Reshaping a nanobody against a CHC2 zinc finger protein

The target is a CHC2 zinc finger domain-containing protein from Mucilaginibacter, or possibly one domain of it: MTILAGVITANFYMSVTSSNLVNLAAKYMILKESRRSLRGQCPFHEDAGESLMISPDKNIFKCFGCGKEGGPAEFKFAIEQLNKA

The starting binder is a nanobody: EVQLVESGGGLVRAGGSLRLSCAASLRGVSIDDAIMGWFRQDPGKEREFVAAIWWDDGSTSYPDSVKGRFTISKDNARNAVYLQMNNLKPEDTAVYYCAVDAWLGRLGRFKRYWGQGTQVTVSS

Folding the sequences together gives this model.
């Protein structure tokens, strides 16, 4: 996980140690806000239906279409697998 | 524990309509964070995503192949989802499965449960 370089504050300490999935995922997909979640087209499979959800409160994602789920580490790992293909 | 029971499948002419139902029986898990929906499958092929509804806010998602023809809805009182299928085509012929991703708060993850499936056949 790449740490946000050049900024050292209590806020960024918490960001580094707990990772913010929304900020991470936004680098790779367009997220649309919903009531308590964010949604977008899943980058991990051919998704025509915007089937990936992120829960900011839980700091997790779940794709209903392909089944992938997890926190920031799992998201980053899944992205890295796409780059290796 | 989750059990899903589908109903409403059958034989219909192309252009016709069907309404599928799926009732959830949940024990020890809350439906509040659940994602429910439908998949379909031809023999020997992978299951294809058809529709999803998020229980929290009623948001829906569909692939382009059914968008505008299929509508998913929910009934909070019965813990049920419905799939209204209009303008059916022979390509829509499949076994339709209800699915739920239930949030297991103790484990910090979702678990996918499936129904037994209901056959939909669309004749030309």

The structures here are computed, and every effect on binding is a prediction drawn from them, not a measurement. Numbering runs sequentially along each chain rather than by an antibody scheme, and residues are the nanobody's unless assigned to the target.

The site has a basic stretch around target R35, R36 and R39, a loop running through target A48 to S51, and a hydrophobic surface of target M53, I60 and F64 beside K62. The nanobody meets it with its binding loops, CDR1, CDR2 and CDR3, and some framework.

What does I35L/S59R/S61T do? I35 rests against target F64, S59 hydrogen-bonds to target S34 and R39, and S61 to the backbone of target E50.

Result: Predicted affinity is far lower, and no reliable pose emerges. An arginine facing target R39 may be repelled, though any of the replacements could be responsible.

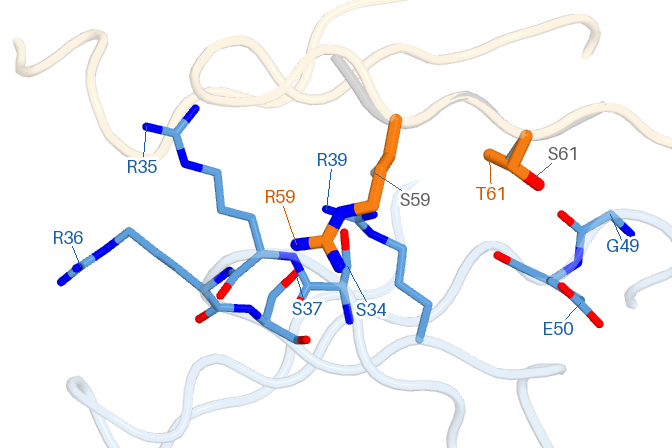
S59R/S61T laid onto the earlier pose near target S34, R39 and E50, with old side chains gray, new ones orange and target residues blue. Here and below, any dashes link polar atoms that lie close in one sampled model; the description keeps to bonds found in a majority of the models.

How about S30D/W54Q/D101Q? S30 has no lasting contact, W54 lies against target R39 and M53, and D101 touches target F64 and forms a salt bridge with target K62.

Result: The modelled interaction gets stronger, making this the running best. The pose shifts: D30 grazes target R36, D32 pairs with target R35, and Q54 hydrogen-bonds to target R39 and the E50 backbone. Q101 touches target M53 and bonds to the backbone of target K62 and F64. Glutamine both donates and accepts hydrogen bonds, which may suit exposed backbone, but the credit cannot be divided.

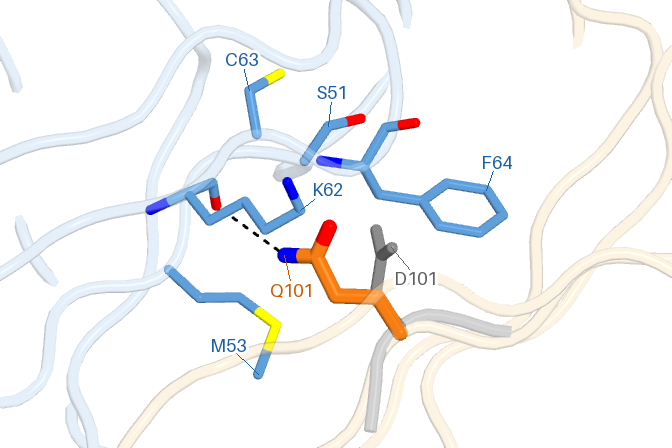
D101Q near target M53, K62 and F64, with the old binder laid onto the new pose.

What follows from S61D/G108V? S61 now sits against target A48, while G108 in CDR3 brushes target K58 and I60.

Result: The variant underperforms badly in silico and cannot be placed with confidence. Aspartate may be repelled by target E50 in this setting, or valine may strain a turn that glycine allows.

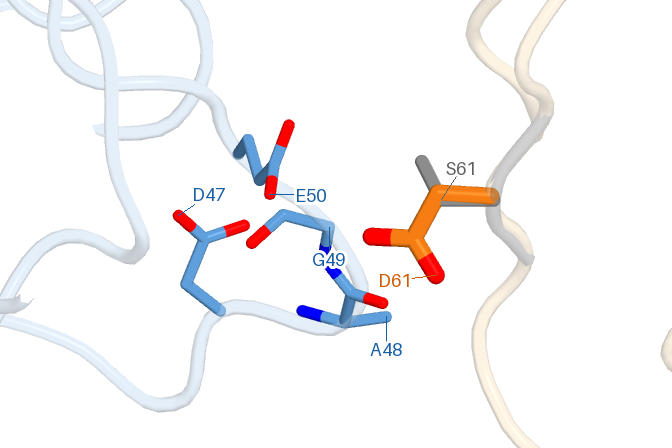
S61D laid onto the earlier pose beside target D47 to E50.

Where does G37V/Q54D/Q101E lead? G37 lightly contacts target F64, Q54 bonds to target R39 and E50, and Q101 to the backbone of target K62 and F64.

Result: It is far inferior by the score, with no dependable pose. Carboxylates cannot donate hydrogen bonds as the amides do, and valine might crowd target F64.

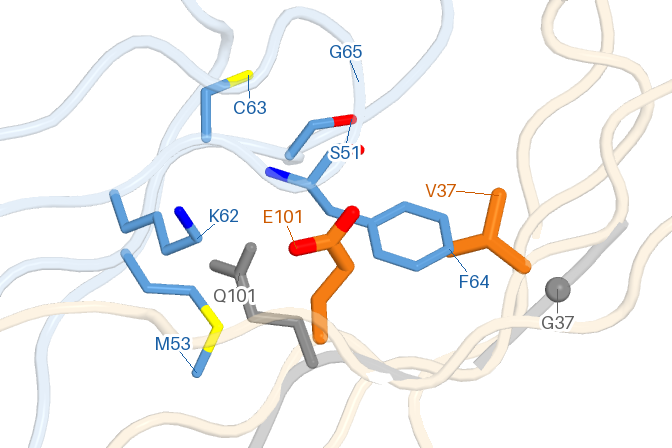
Q101E/G37V laid onto the earlier pose near target M53, K62 and F64.

What would you expect of D33G/D57P/G108V? D33 contacts target S34, R35 and S37, D57 forms salt bridges with target K32 and R39, and G108 skims target K58 and I60.

Result: The set is predicted to diminish binding sharply, and the pose is uncertain. Removing acids from the basic stretch is a plausible cause, as is altered loop flexibility.

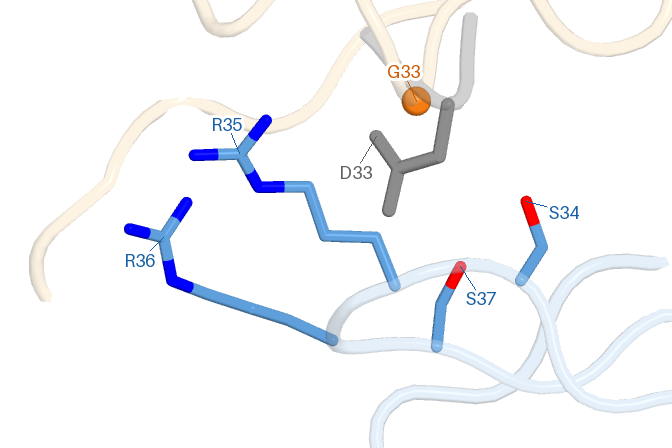
D33G laid onto the earlier pose beside target S34 to S37.

How does I35R/D56S fare? I35 leans on target F64, while D56 hydrogen-bonds to target S34 and pairs with target R39.

Result: Predicted affinity is lower. Binder R35 still touches target F64 and bonds to the target E50 backbone, but approaches the like-charged target R39. S56 keeps the bond to target S34 without the salt bridge, and Q54 loses its hydrogen bonds. Adding a positive charge near target R39 while removing a negative one may be the cost.

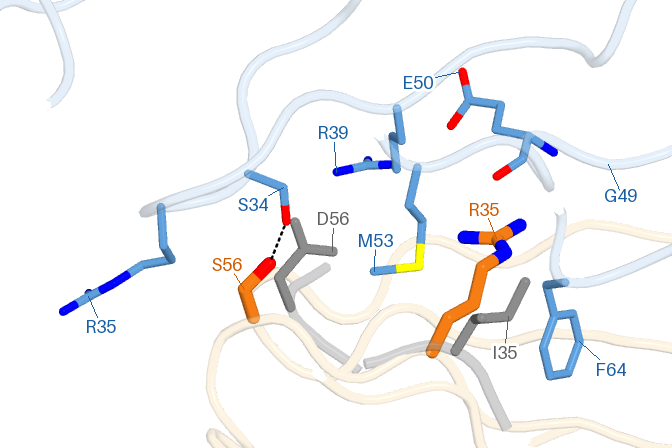
I35R/D56S with target S34, R39, E50 and F64.

What happens with D32W/S61L/R112L? D32 pairs with target R35, S61 touches target A48, and R112 in CDR3 lies against target F64 and bonds to its backbone.

Result: The modelled interaction gets much weaker, leaving no trustworthy pose. Hydrophobic side chains presumably cannot stand in for the salt bridge and the backbone bond.

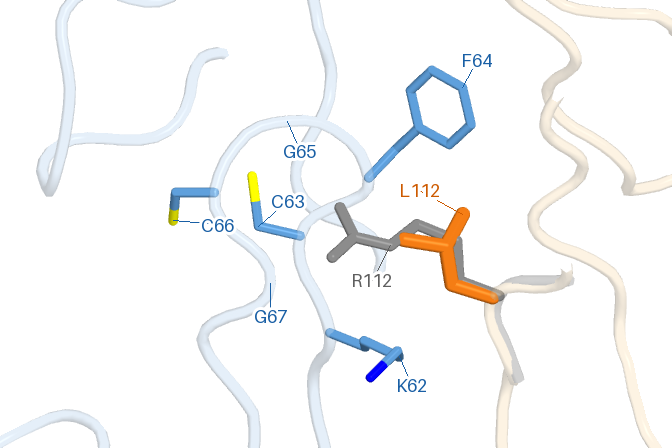
R112L laid onto the earlier pose beside target K62 to G67.

And D56S/S61D? D56 engages target S34 and R39, and S61 rests beside target A48.

Result: This pair is far inferior by the score, and its placement is unresolved. It removes an acid from target R39 and adds one near target E50, perhaps a poor redistribution of charge in this version of the binder.

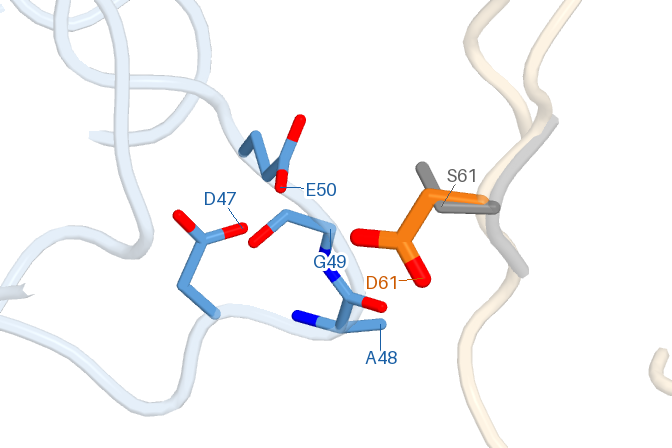
S61D laid onto the earlier pose near target A48, G49 and E50.

What comes of D30R/D33Y/S61T? D30 just reaches target R36, D33 meets target S34, R35 and S37, and S61 touches target A48.

Result: Predicted affinity is much lower, with no settled pose. CDR1 becomes more positive and bulkier opposite the target's arginines, which probably works against it.

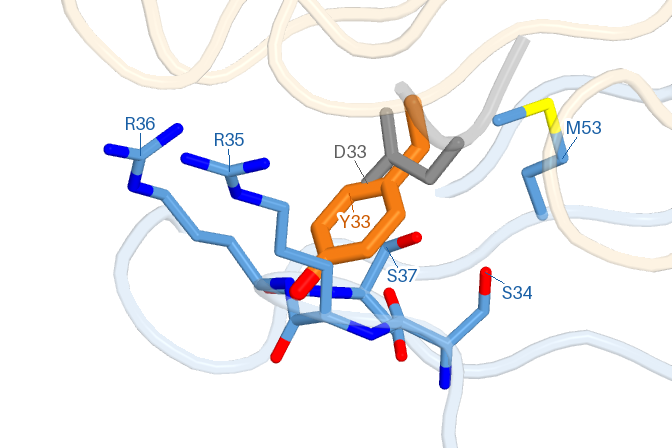
D33Y laid onto the earlier pose near target S34 to S37 and M53.

Which way does I35R/W103L/G105L go? I35 contacts target F64, W103 covers target S55, K58 and I60, and G105 has no regular partner.

Result: The variant outperforms in silico and becomes the running best. Binder R35 again touches target F64 and bonds to the target E50 backbone, while L103 only grazes target S55 and L105 target R36. Since the arginine behaves as it does in I35R/D56S, the difference probably lies in keeping D56 or reshaping CDR3. The leucines' faint contacts do not explain the gain.

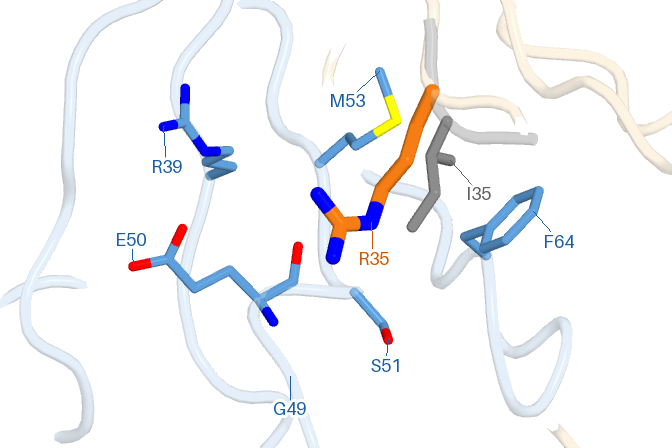
I35R with target R39, E50 and F64.

What is the effect of L104D/L107I? Neither CDR3 leucine touches the target consistently.

Result: Predicted affinity is essentially unchanged, so the running best stays. The new side chains also lack lasting contacts, which may be why even a new charge is tolerated.

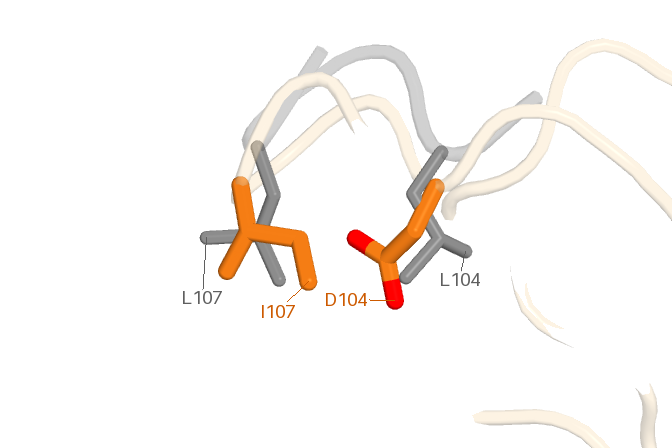
L104D/L107I, with no target residue near enough to draw.

What about D56K/F110I/R112I? D56 bonds to target S34, F110 spreads over target M53 to S55 and I60 to K62, and R112 bonds to the backbone of target F64 and G65.

Result: The modelled interaction gets far weaker, and no pose is convincing. Isoleucine offers neither a flat ring nor a side-chain hydrogen bond, and lysine would face the basic stretch, so each could contribute.

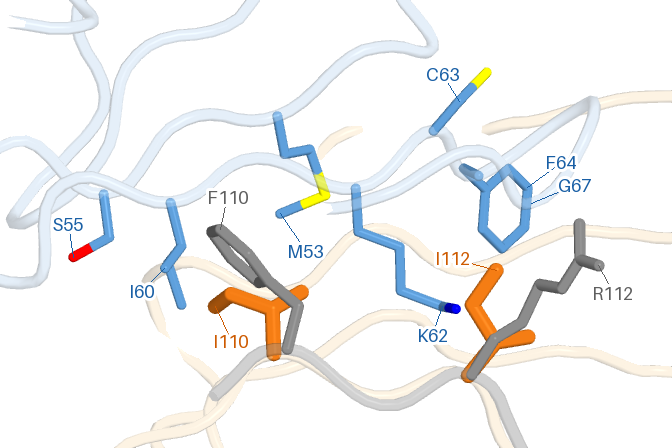
F110I/R112I laid onto the earlier pose near target M53, I60, K62 and F64.

How does D30E/Q101A/F110W compare? D30 now pairs with target R35 and R36, Q101 touches target M53, K62 and F64 with a bond to the K62 backbone, and F110 lies across the target's strands.

Result: It underperforms by a wide margin in silico. E30 pairs only with target R36, A101 loses target K62, and W110 keeps most of the ring's contacts but not target I54. Several small losses may add up.

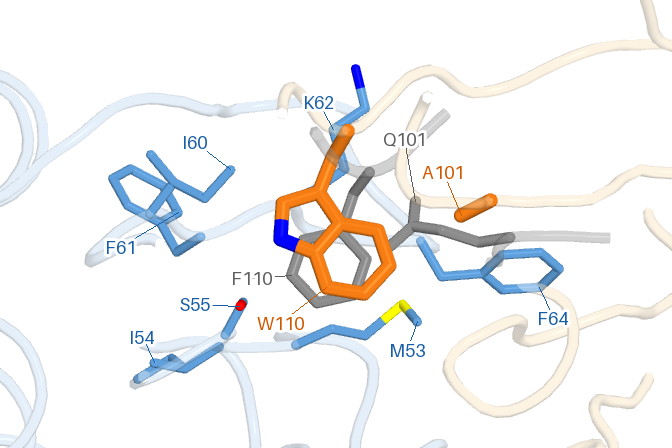
F110W/Q101A with target M53, I54, I60, K62 and F64.

What does R35L/F110Y bring? Binder R35 touches target F64 and the E50 backbone, and F110 sits over the strands around target M53 and I60.

Result: The pair is predicted to diminish binding greatly, with no credible pose. Leucine cannot keep the backbone bond, and tyrosine's hydroxyl may fit poorly against the strands.

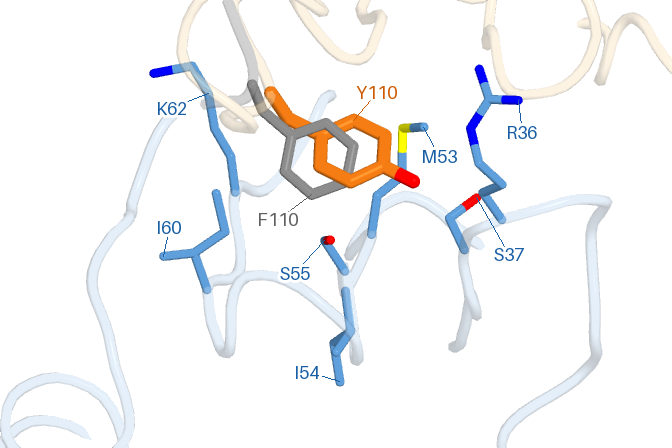
F110Y laid onto the earlier pose near target M53, I54, S55 and I60.

Where would you place S61N/G108P/R112H? S61 skims target A48 to E50, G108 brushes target K58 and I60, and R112 bonds to the backbone of target F64 and G65.

Result: Predicted affinity is far lower. N61 meets target G49 and P108 target K58, while H112 still touches target F64 but makes no backbone bonds. Histidine's shorter reach is a likely factor, though proline may also distort CDR3.

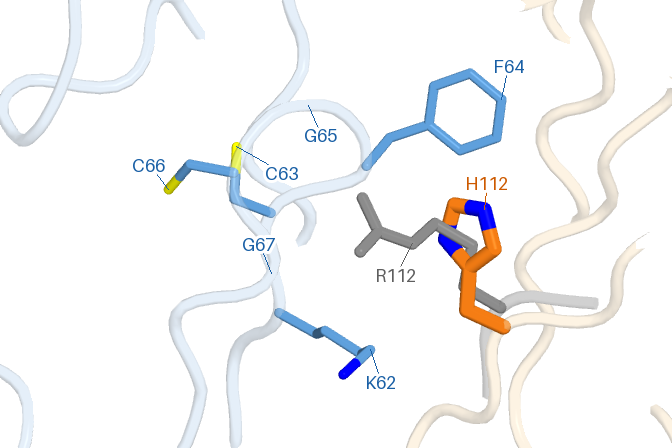
R112H beside target K62 to G67.

How does S59Y/Q101Y turn out? S59 hydrogen-bonds to target R39, and Q101 sits among target M53, K62 and F64.

Result: By the score it is far inferior, and the pose is in doubt. Large rings may not fit where smaller polar groups make hydrogen bonds.

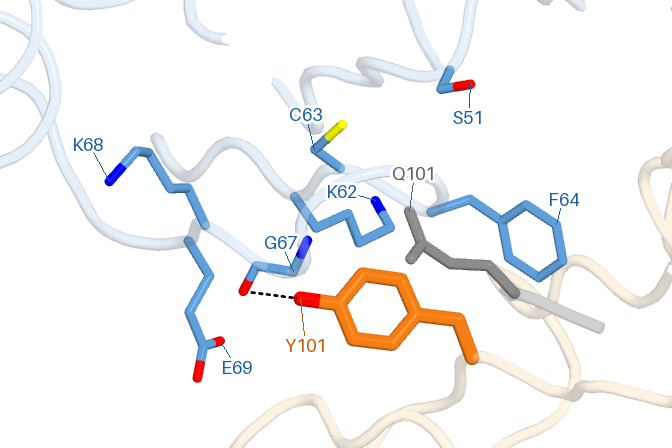
Q101Y near target S51, K62 and F64.

What do you make of S61P/L103F/R112Y? S61 lightly meets target A48 to E50, L103 grazes target S55, and R112 holds the backbone of target F64 and G65.

Result: The variant underperforms heavily in silico and finds no clear pose. Losing R112 is again a suspect, although proline could also disturb CDR2.

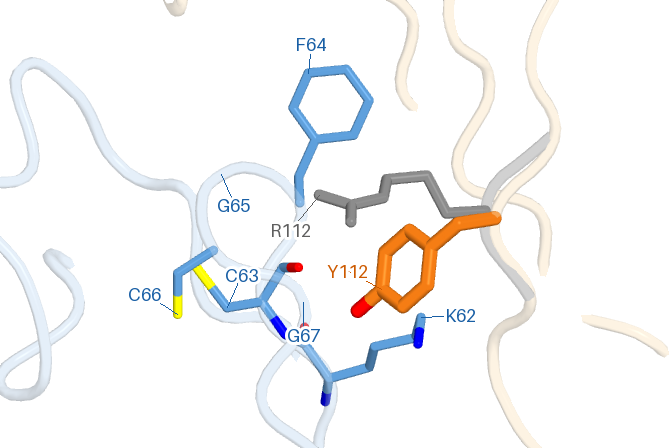
R112Y laid onto the earlier pose near target F64 and G65.

What happens with I31F/S61D/L104D? I31 and L104 have no stable contacts, and S61 only brushes target A48 to E50.

Result: These replacements are predicted to boost binding and are carried forward. D61 rests against target G49 and bonds to the target E50 backbone despite the like charge, while F31 and D104 make no lasting contact. Unlike the earlier S61D variants, this one has binder R35 at the same target loop, which may offset the repulsion. The accompanying replacements differ too, so that remains an inference.

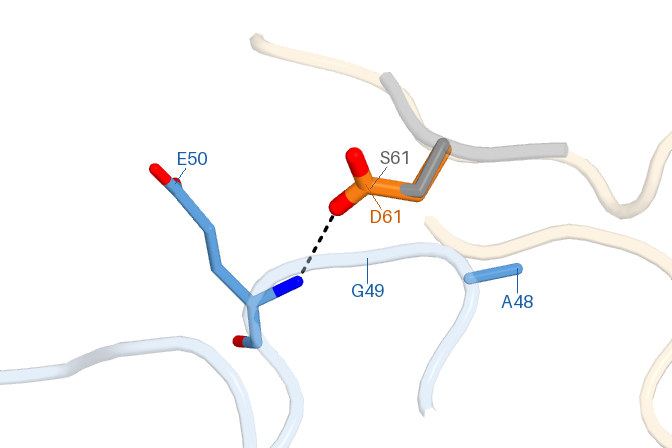
S61D with target A48, G49 and E50.

And how does D56S/L107I fare? D56 now simply touches target S34, and L107 has no consistent partner.

Result: Predicted affinity is higher, giving a new running best. S56 hydrogen-bonds to target S34 and lies against target R35, while I107 remains unengaged. D33 gains bonds to target S34 and S37, and D32 trades its salt bridge with target R35 for a backbone bond. In the earlier variants D56S removes a salt bridge to target R39; here there is none to lose, which may explain the reversal.

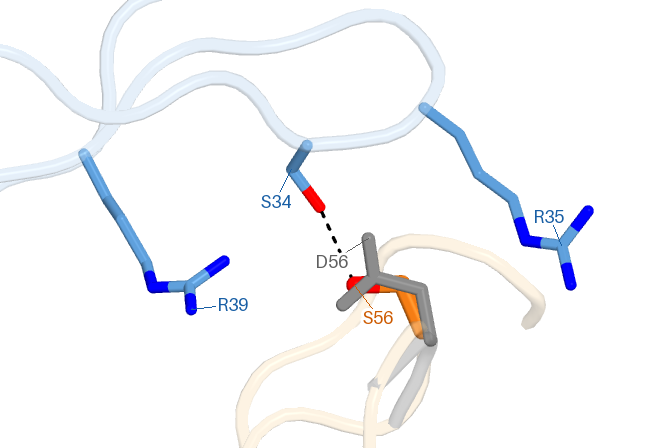
D56S with target S34, R35 and R39.

That variant is the best overall, far superior to the start by the score and with a confidently modelled interface. It carries S30D/I31F/I35R/W54Q/D56S/S61D/D101Q/W103L/L104D/G105L/L107I.

Its sequence is: EVQLVESGGGLVRAGGSLRLSCAASLRGVDFDDARMGWFRQDPGKEREFVAAIQWSDGSTDYPDSVKGRFTISKDNARNAVYLQMNNLKPEDTAVYYCAVQALDLRIGRFKRYWGQGTQVTVSS

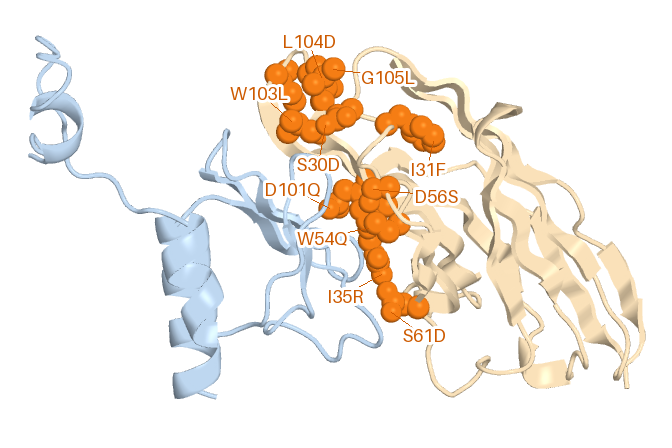
The final complex, with the target pale blue, the binder pale orange and side chains that differ from the start as orange spheres.

So what does this target want? Along its basic stretch, the predictions favor acids and small hydrogen-bonding groups: D30, D32 and D33 in CDR1, and S56, D57 and S59 in CDR2. On its hydrophobic surface they favor F110 across the strands, with F39, A52 and A99 around target F64. They also favor polar side chains that reach its backbone: Q101 to target K62, R112 to target F64 and G65, and binder R35 with D61 to target E50.

The predictions disfavor variants that put positive charge at binder positions 30, 56 or 59, strip acids from CDR1, or replace Q101, F110 or R112, although no replacement is tested alone. S56 and D61 appear in both better and worse variants, so judge each by the charges and contacts already around it.